A minibinder against grouper lysozyme g

The target is lysozyme g from the grouper Epinephelus coioides, an enzyme that cleaves bacterial cell wall peptidoglycan. Its site is a broad surface of helices and glycine-rich loops, with a mix of aromatic, polar and charged side chains.

Target sequence: MGYGNIMNVETTGASWQTAQQDKLGYSGVRASHTMANTDSGRMERYRSKINSVGAKYGIDPALIAAIISEESRAGNVLHDGWGDYDSNRGAYNAWGLMQVDVNPNGGGHTARGAWDSEEHLSQGAEILVYFIGRIRNKFPGWNTEQQLKGGIAAYNMGDGNVHSYDNVDGRTTGGDYSNDVVARAQWYKTQKGF

Starting binder, 85 residues: DLKKLAKVVLKLLRKAVEYGLDEDIAKKLIKELAKAVNDEEAFGLVLTKSDQAFAKIDDEEQRRRLMEPLNKVRQKFEKRRKRYR

Folding the sequences together gives this model.
């Protein structure tokens, strides 16, 4: 793919906090793989859309699947397509399988398409591509795989919160976003042919 | 207040040595923790490195005894953290 090889991206996998999505007694790469596996049945429903969007944007389909797994458990945790309820706003912050952020003080997007549609996945992929580009410009000395990992971290919290490669996830939810997503993507690629 | 959270992490790092964590790794994290009491990014990094270090403890029950309190610290830390977008 034009954004490097996901199999060559460094990963330490999920934090223990994120591993509680499945109430696991372990963390790390193994935990990320377990959670990806838990979501794999539901993920099959979206396979053709994921492949189509991946081809359209030059993003590895395995990476799209991994974001869907981390963000929404392949749809399992959504409330009528919505997630990330914000009691201060009285509203959900994020839409759909890829959790596109509609909070005016956050991502500020206008949600496109149904929560599980190709249009929605295209919007998520566009946002990811945008952040990869932002990280490439911010850190031109990083290699392609490092820039991809930084773009994944920025998908969670914005490029303004990516300050160094060694602490790429330091401001992400759970402190592990890119590490966990990369590990899930590697699992989907090798174990489910995404 | 990161000071209160740091005290909990310090106790966990000391207990982790009792459970077999490398003393040099623990000492390094304790030093980083001391510097992190006024630096949210540094504090988050210490939590992440502690998680990674505790993950290597072989005994599942000892690992859980470290990880559950560490998770509570991270939950409180993330609730106090300002939004960045």
């Amino acid at each position: 793919m034009g954004y490097g090889n996901i199999m060559n991206v460094e990963t330490t996998g999920a934090s223990w906090q994120t591993a509680q999505q499945d109430k696991l007694g372990y963390s790390g790469v193994r935990a990320s793989h377990t959670m990806a596996n838990t979501d794999s049945g539901r993920m099959e429903r979206y396979r053709s859309k994921i492949n189509s969007v991946g081809a359209k944007y030059g993003i590895d389909p395995a990476l799209i699947a991994a974001i869907i797994s981390e963000e929404s458990r392949a749809g399992n945790v959504l409330h009528d397509g919505w997630g990330d309820y914000d009691s201060n706003r009285g509203a959900y912050n994020a839409w759909g399988l890829m959790q596109v952020d509609v909070n005016p003080n956050g991502g500020g997007h206008t949600a496109r398409g149904a929560w599980d549609s190709e249009e929605h996945l295209s919007q998520g992929a566009e946002i990811l591509v945008y952040f990869i580009g932002r990280i490439r410009n911010k850190f031109p000395g990083w290699n392609t795989e490092q820039q991809l990992k930084g773009g994944i971290a920025a998908y969670n919290m914005g490029d303004g919160n990516v300050h160094s490669y060694d602490n790429v996830d330091g401001r992400t939810t759970g402190g592990d976003y890119s590490n966990d997503v990369v590990a899930r993507a590697q699992w989907y690629k090798t174990q489910k042919g995404f | 207040d990161l000071k209160k959270l740091a005290k909990v992490v310090l106790k966990l790092l000391r207990k982790a040595v009792e459970y077999g964590l490398d003393e040099d790794i623990a000492k390094k994290l304790i030093k980083e923790l001391a510097k992190a009491v006024n630096d949210e990014e540094a504090f988050g990094l210490v939590l992440t490195k502690s998680d990674q270090a505790f993950a290597k403890i072989d005994d599942e029950e000892q690992r859980r005894r470290l990880m559950e309190p560490l998770n509570k610290v991270r939950q409180k830390f993330e609730k106090r953290r300002k939004r960045y977008r």

At the start, the binder's third helix reaches from target H163, N167 and R171 to T12 and W16. Its fourth helix runs past target G25, W16, Q17 and G174, and ends in a short tail near target N161 and D101. All structures and binding changes here are computed predictions, not measurements. Each variant is compared with the reference, the best design so far.

The first variant carries M67H/N71V, and the predicted outcome is a large improvement. Both positions lie on the fourth helix and keep their partners: H67 rests against target W16, and V71 against W16 and Q17. Binder R64 also joins them around W16. A flat ring and a small hydrophobic group plausibly suit the tryptophan, though this variant cannot divide the credit. The pair is carried forward.

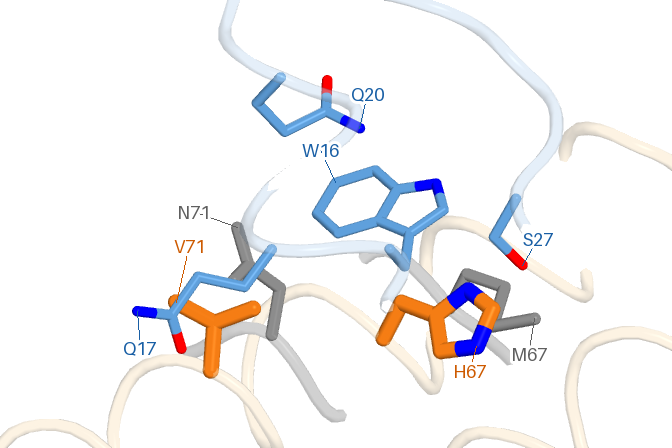
M67H/N71V near target W16, Q17, Q20 and S27, with old side chains gray, new ones orange and target residues blue. These views use one predicted model apiece and draw its polar contacts as dashes; the text goes by what most predictions agree on, which may be fewer bonds.

With E41D, on the third helix, predicted binding improves over the reference. Aspartate keeps the salt bridge to target R171 and the backbone hydrogen bond to N167, while its side chain trades a bond to N167 for one to H163. The shorter arm probably fits better among these residues. D41 joins the reference.

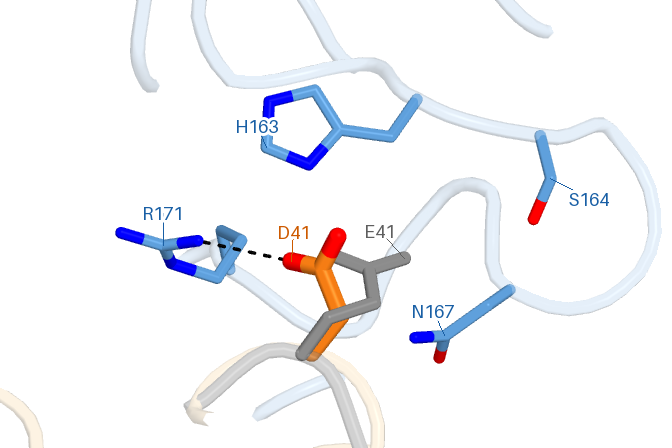
E41D among target H163, S164, N167 and R171.

The reversion V71N is predicted to weaken binding. Asparagine still touches target Q17 but loses W16, as does binder R64. With H67 unchanged, this shows that valine contributes in its own right, probably because its methyl groups suit the indole better than a polar amide does. V71 stays.

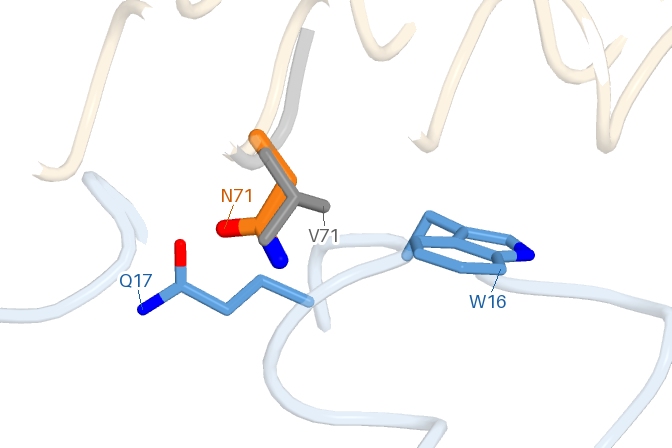
V71N beside target W16 and Q17.

The next variant is A55E/E68R, and the computed outcome is essentially no change. On the third helix, A55 only grazes target S27, whereas glutamate hydrogen-bonds to its backbone. On the fourth, arginine lies against target W16 as glutamate did. Losses elsewhere, including the bond from binder Q52 to target T12, may offset the gain. Neither mutation is kept.

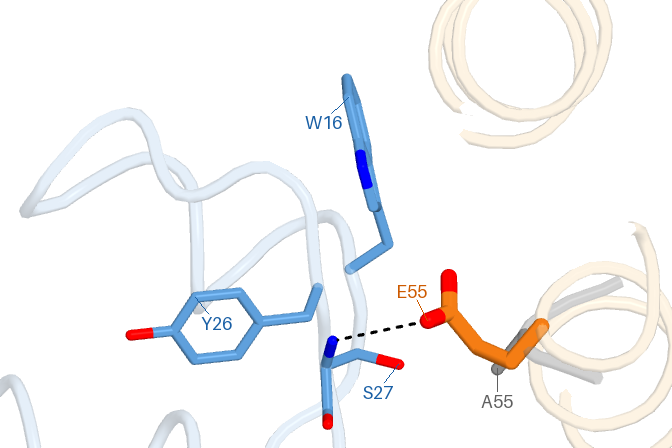
A55E with target W16, Y26 and S27.

With Y84E, in the tail, modelled binding improves slightly. Tyrosine only brushes the target around G106, F131 and M157, while the glutamate version makes a main-chain hydrogen bond with the backbone of M157. The small gain may therefore reflect how the tail settles more than the new charge. E84 is carried forward.

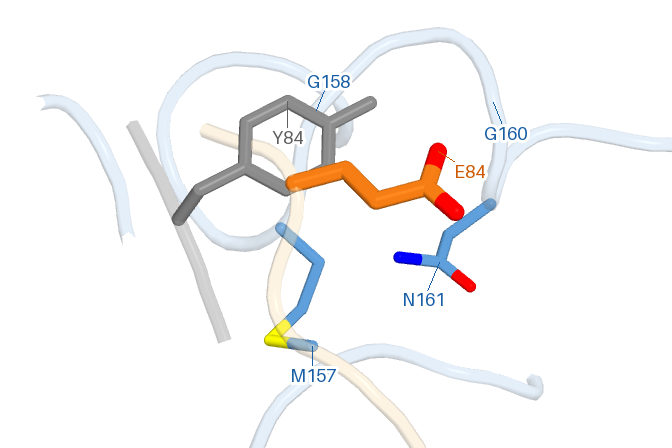
Y84E near target M157, G158, G160 and N161, with the old binder laid onto the new pose.

The predicted effect of Q52T is to weaken binding. Glutamine reaches from the third helix to hydrogen-bond with target T12, and the shorter threonine finds no lasting partner. That bond also disappears in A55E/E68R without a net penalty, so threonine's poorer fit to a helix may contribute. Q52 stays.

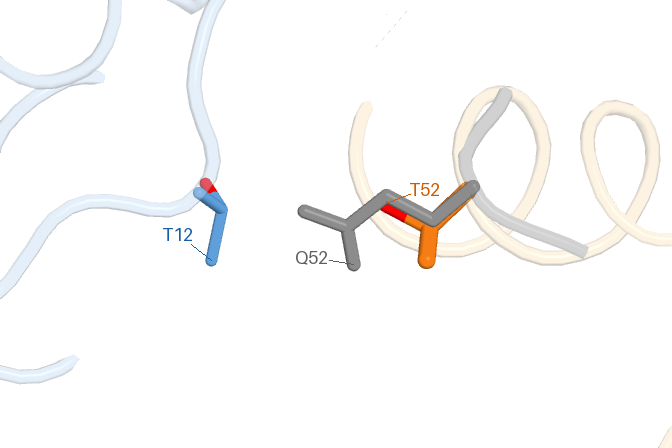
Q52T and target T12.

Two mutations come together in E40K/E60Y, and the computed outcome is a decline. On the third helix, lysine replaces a salt bridge to target R171 with a close approach of positive charges. On the fourth, tyrosine touches target G25 as glutamate did, while binder E68 and V71 lose W16. Repulsion is the likeliest cause, but neither mutation is isolated. Both are dropped.

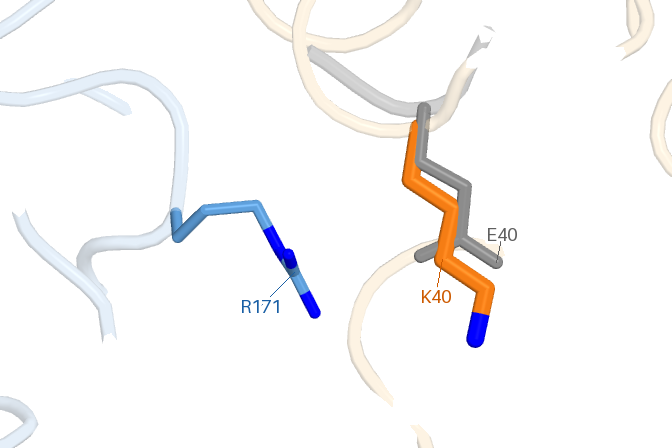
E40K beside target R171.

With D41Y, predicted binding deteriorates against the reference. Tyrosine hydrogen-bonds to the backbone of target H163, S164 and N167 and leans on R171, but the salt bridges to R171 from both binder D41 and E40 are gone. The ring may be too bulky here, despite its added contacts. D41 stays.

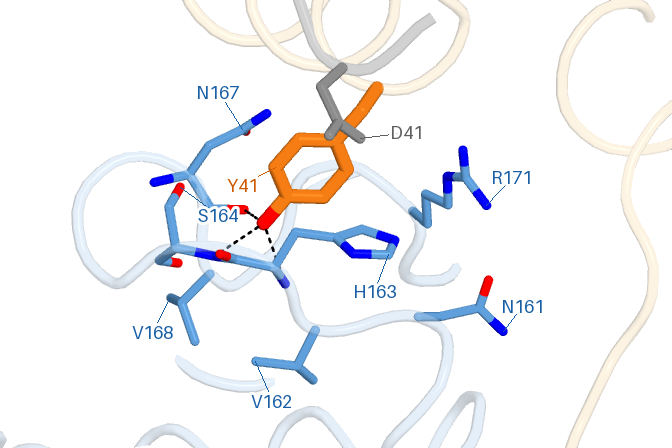
D41Y among target residues including H163, S164, N167 and R171.

D41N is expected to leave binding about as it is. Asparagine keeps the contacts with target H163 and N167 and meets R171 through a hydrogen bond in place of the salt bridge. Since the neutral amide matches aspartate while the longer glutamate falls short, compact polar shape seems to matter more than charge. The reference is unchanged.

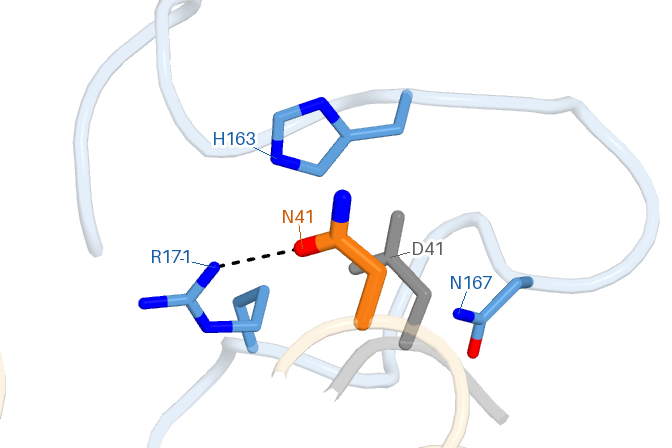
D41N with target H163, N167 and R171.

The mutation V8I is made in the first helix, and the predicted outcome is no real change. Neither side chain has a stable contact with the target. Some interactions lapse elsewhere, including the salt bridge from binder E40 to target R171, without evident cost. V8 is retained.

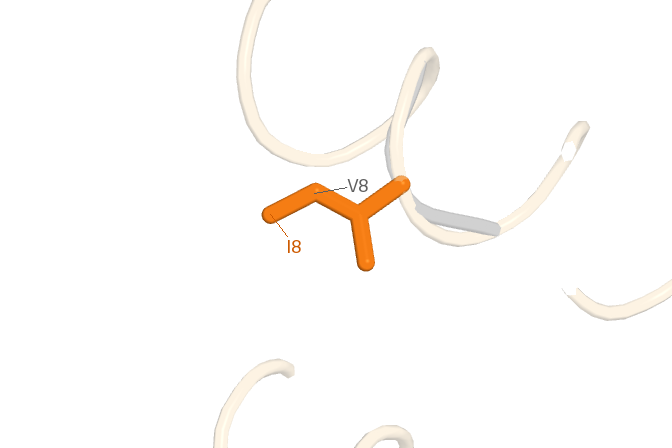
V8I, with no target residue close enough to be drawn.

With D41H, modelled binding falls below the reference. Histidine preserves the hydrogen bonds to target H163 and N167, but merely rests against R171, and binder Q52 loses target T12. As with tyrosine, a ring appears to be a poor substitute for a small group that can pair with the arginine. D41 again stays.

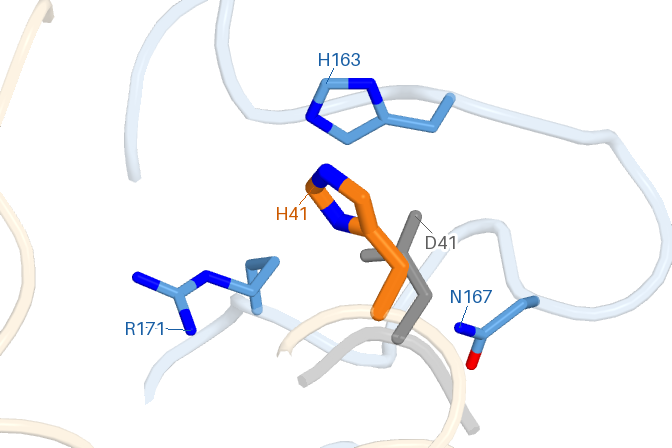
D41H with target H163, N167 and R171.

R63D, on the fourth helix, is predicted to weaken binding. Arginine hydrogen-bonds to the backbone of target G25, which aspartate scarcely reaches. A backbone carbonyl needs a donor, and a short carboxylate offers neither the length nor the chemistry, which probably explains the loss. R63 is retained.

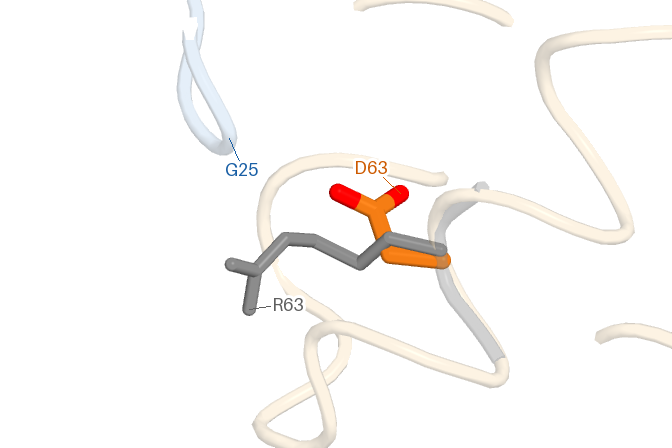
R63D near target G25.

The binder's terminal residue changes in R85Y, and the computed outcome is about the same. Arginine forms a salt bridge with target E71 and hydrogen bonds to the backbone of Y155 and N156. Tyrosine lies instead against target G106, G107, F131 and G158, and the neighboring tail residues change partners too. The tail seems to have comparably favorable alternative positions. The reference keeps R85.

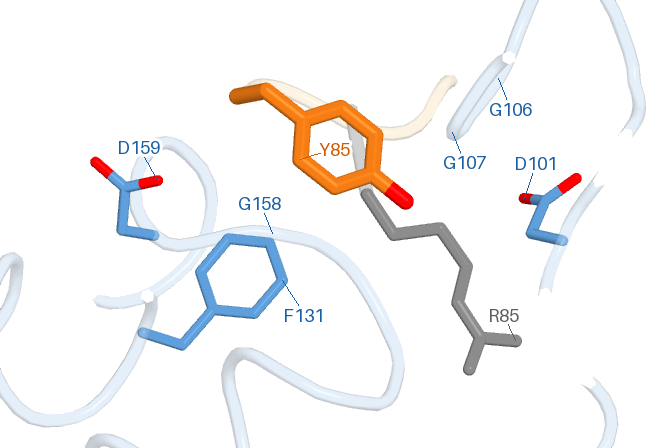
R85Y near target D101, G106, G107, F131, G158 and D159, with the old binder laid onto the new pose.

With E60Q, predicted binding holds steady. Glutamine touches target G25 just as glutamate does, so the charge looks dispensable. Binder E68 and V71 lose contact with target W16 here too, which cautions against blaming that loss alone for the earlier declines. The mutation is not kept.

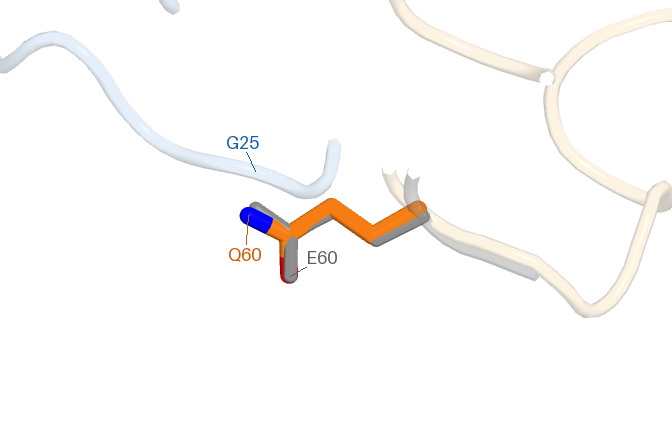
E60Q near target G25.

The predicted effect of R81Y, at the start of the tail, is to strengthen binding. Both residues lie against target M157 and R171 and hydrogen-bond to the R171 backbone, but arginine also brings its positive charge close to that of R171. Tyrosine probably gains by removing the repulsion while offering an aromatic face to the methionine and arginine. This variant becomes the reference.

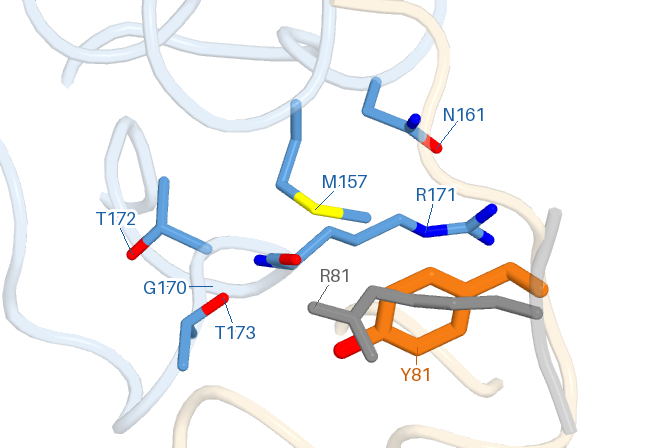
R81Y among target M157, N161, G170, R171, T172 and T173.

The mutation E40Q follows, and the computed outcome is no appreciable change. The salt bridge to target R171 becomes a hydrogen bond, much as in D41N. A neutral polar partner apparently suffices, consistent with repulsion being the trouble in E40K/E60Y. E40 stays.

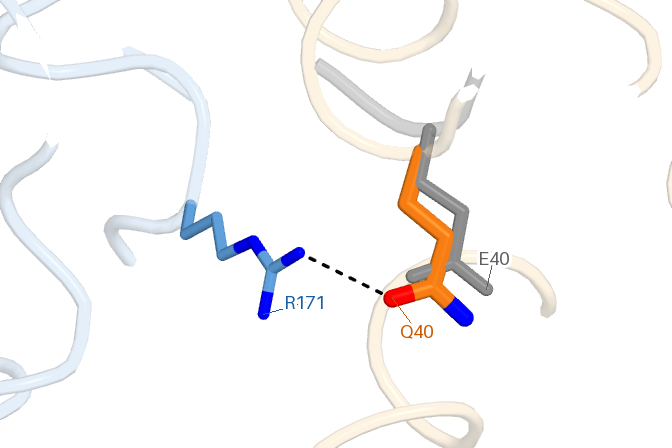
E40Q beside target R171.

The best design overall carries E41D/M67H/N71V/R81Y/Y84E. It is predicted to bind far better than the start, and its interface is modelled with confidence.

Final sequence: DLKKLAKVVLKLLRKAVEYGLDEDIAKKLIKELAKAVNDEDAFGLVLTKSDQAFAKIDDEEQRRRLHEPLVKVRQKFEKRYKRER

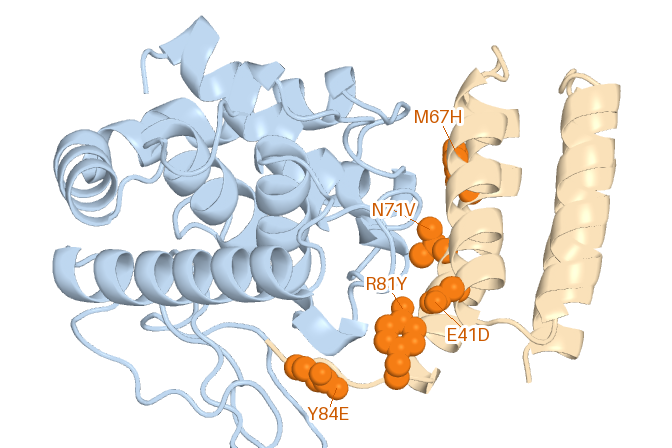
The final complex, with the target pale blue, the binder pale orange and side chains that differ from the start as orange spheres.

The predictions favor a binder that holds two patches. One centers on target W16, surrounded by binder R64, H67, E68 and V71. The largest gain comes with histidine at 67 and valine at 71 together, and only the small hydrophobic residue at 71 has separate support. Nearby, long hydrogen-bonding side chains are preferred: glutamine over threonine at binder 52, facing target T12, and arginine over aspartate at 63, facing the backbone of target G25.

The other patch is target H163, N167 and R171, with M157 alongside. Here the predictions favor a short polar residue at binder 41, aspartate or asparagine, along with glutamate or glutamine at 40 and tyrosine at 81. They disfavor longer or ring-bearing side chains at 41 and, by inference, positive charge close to target R171. Binder positions 8, 60 and 85 tolerate the single mutations tried, and glutamate is slightly preferred to tyrosine at 84, where the tail meets the target through its backbone.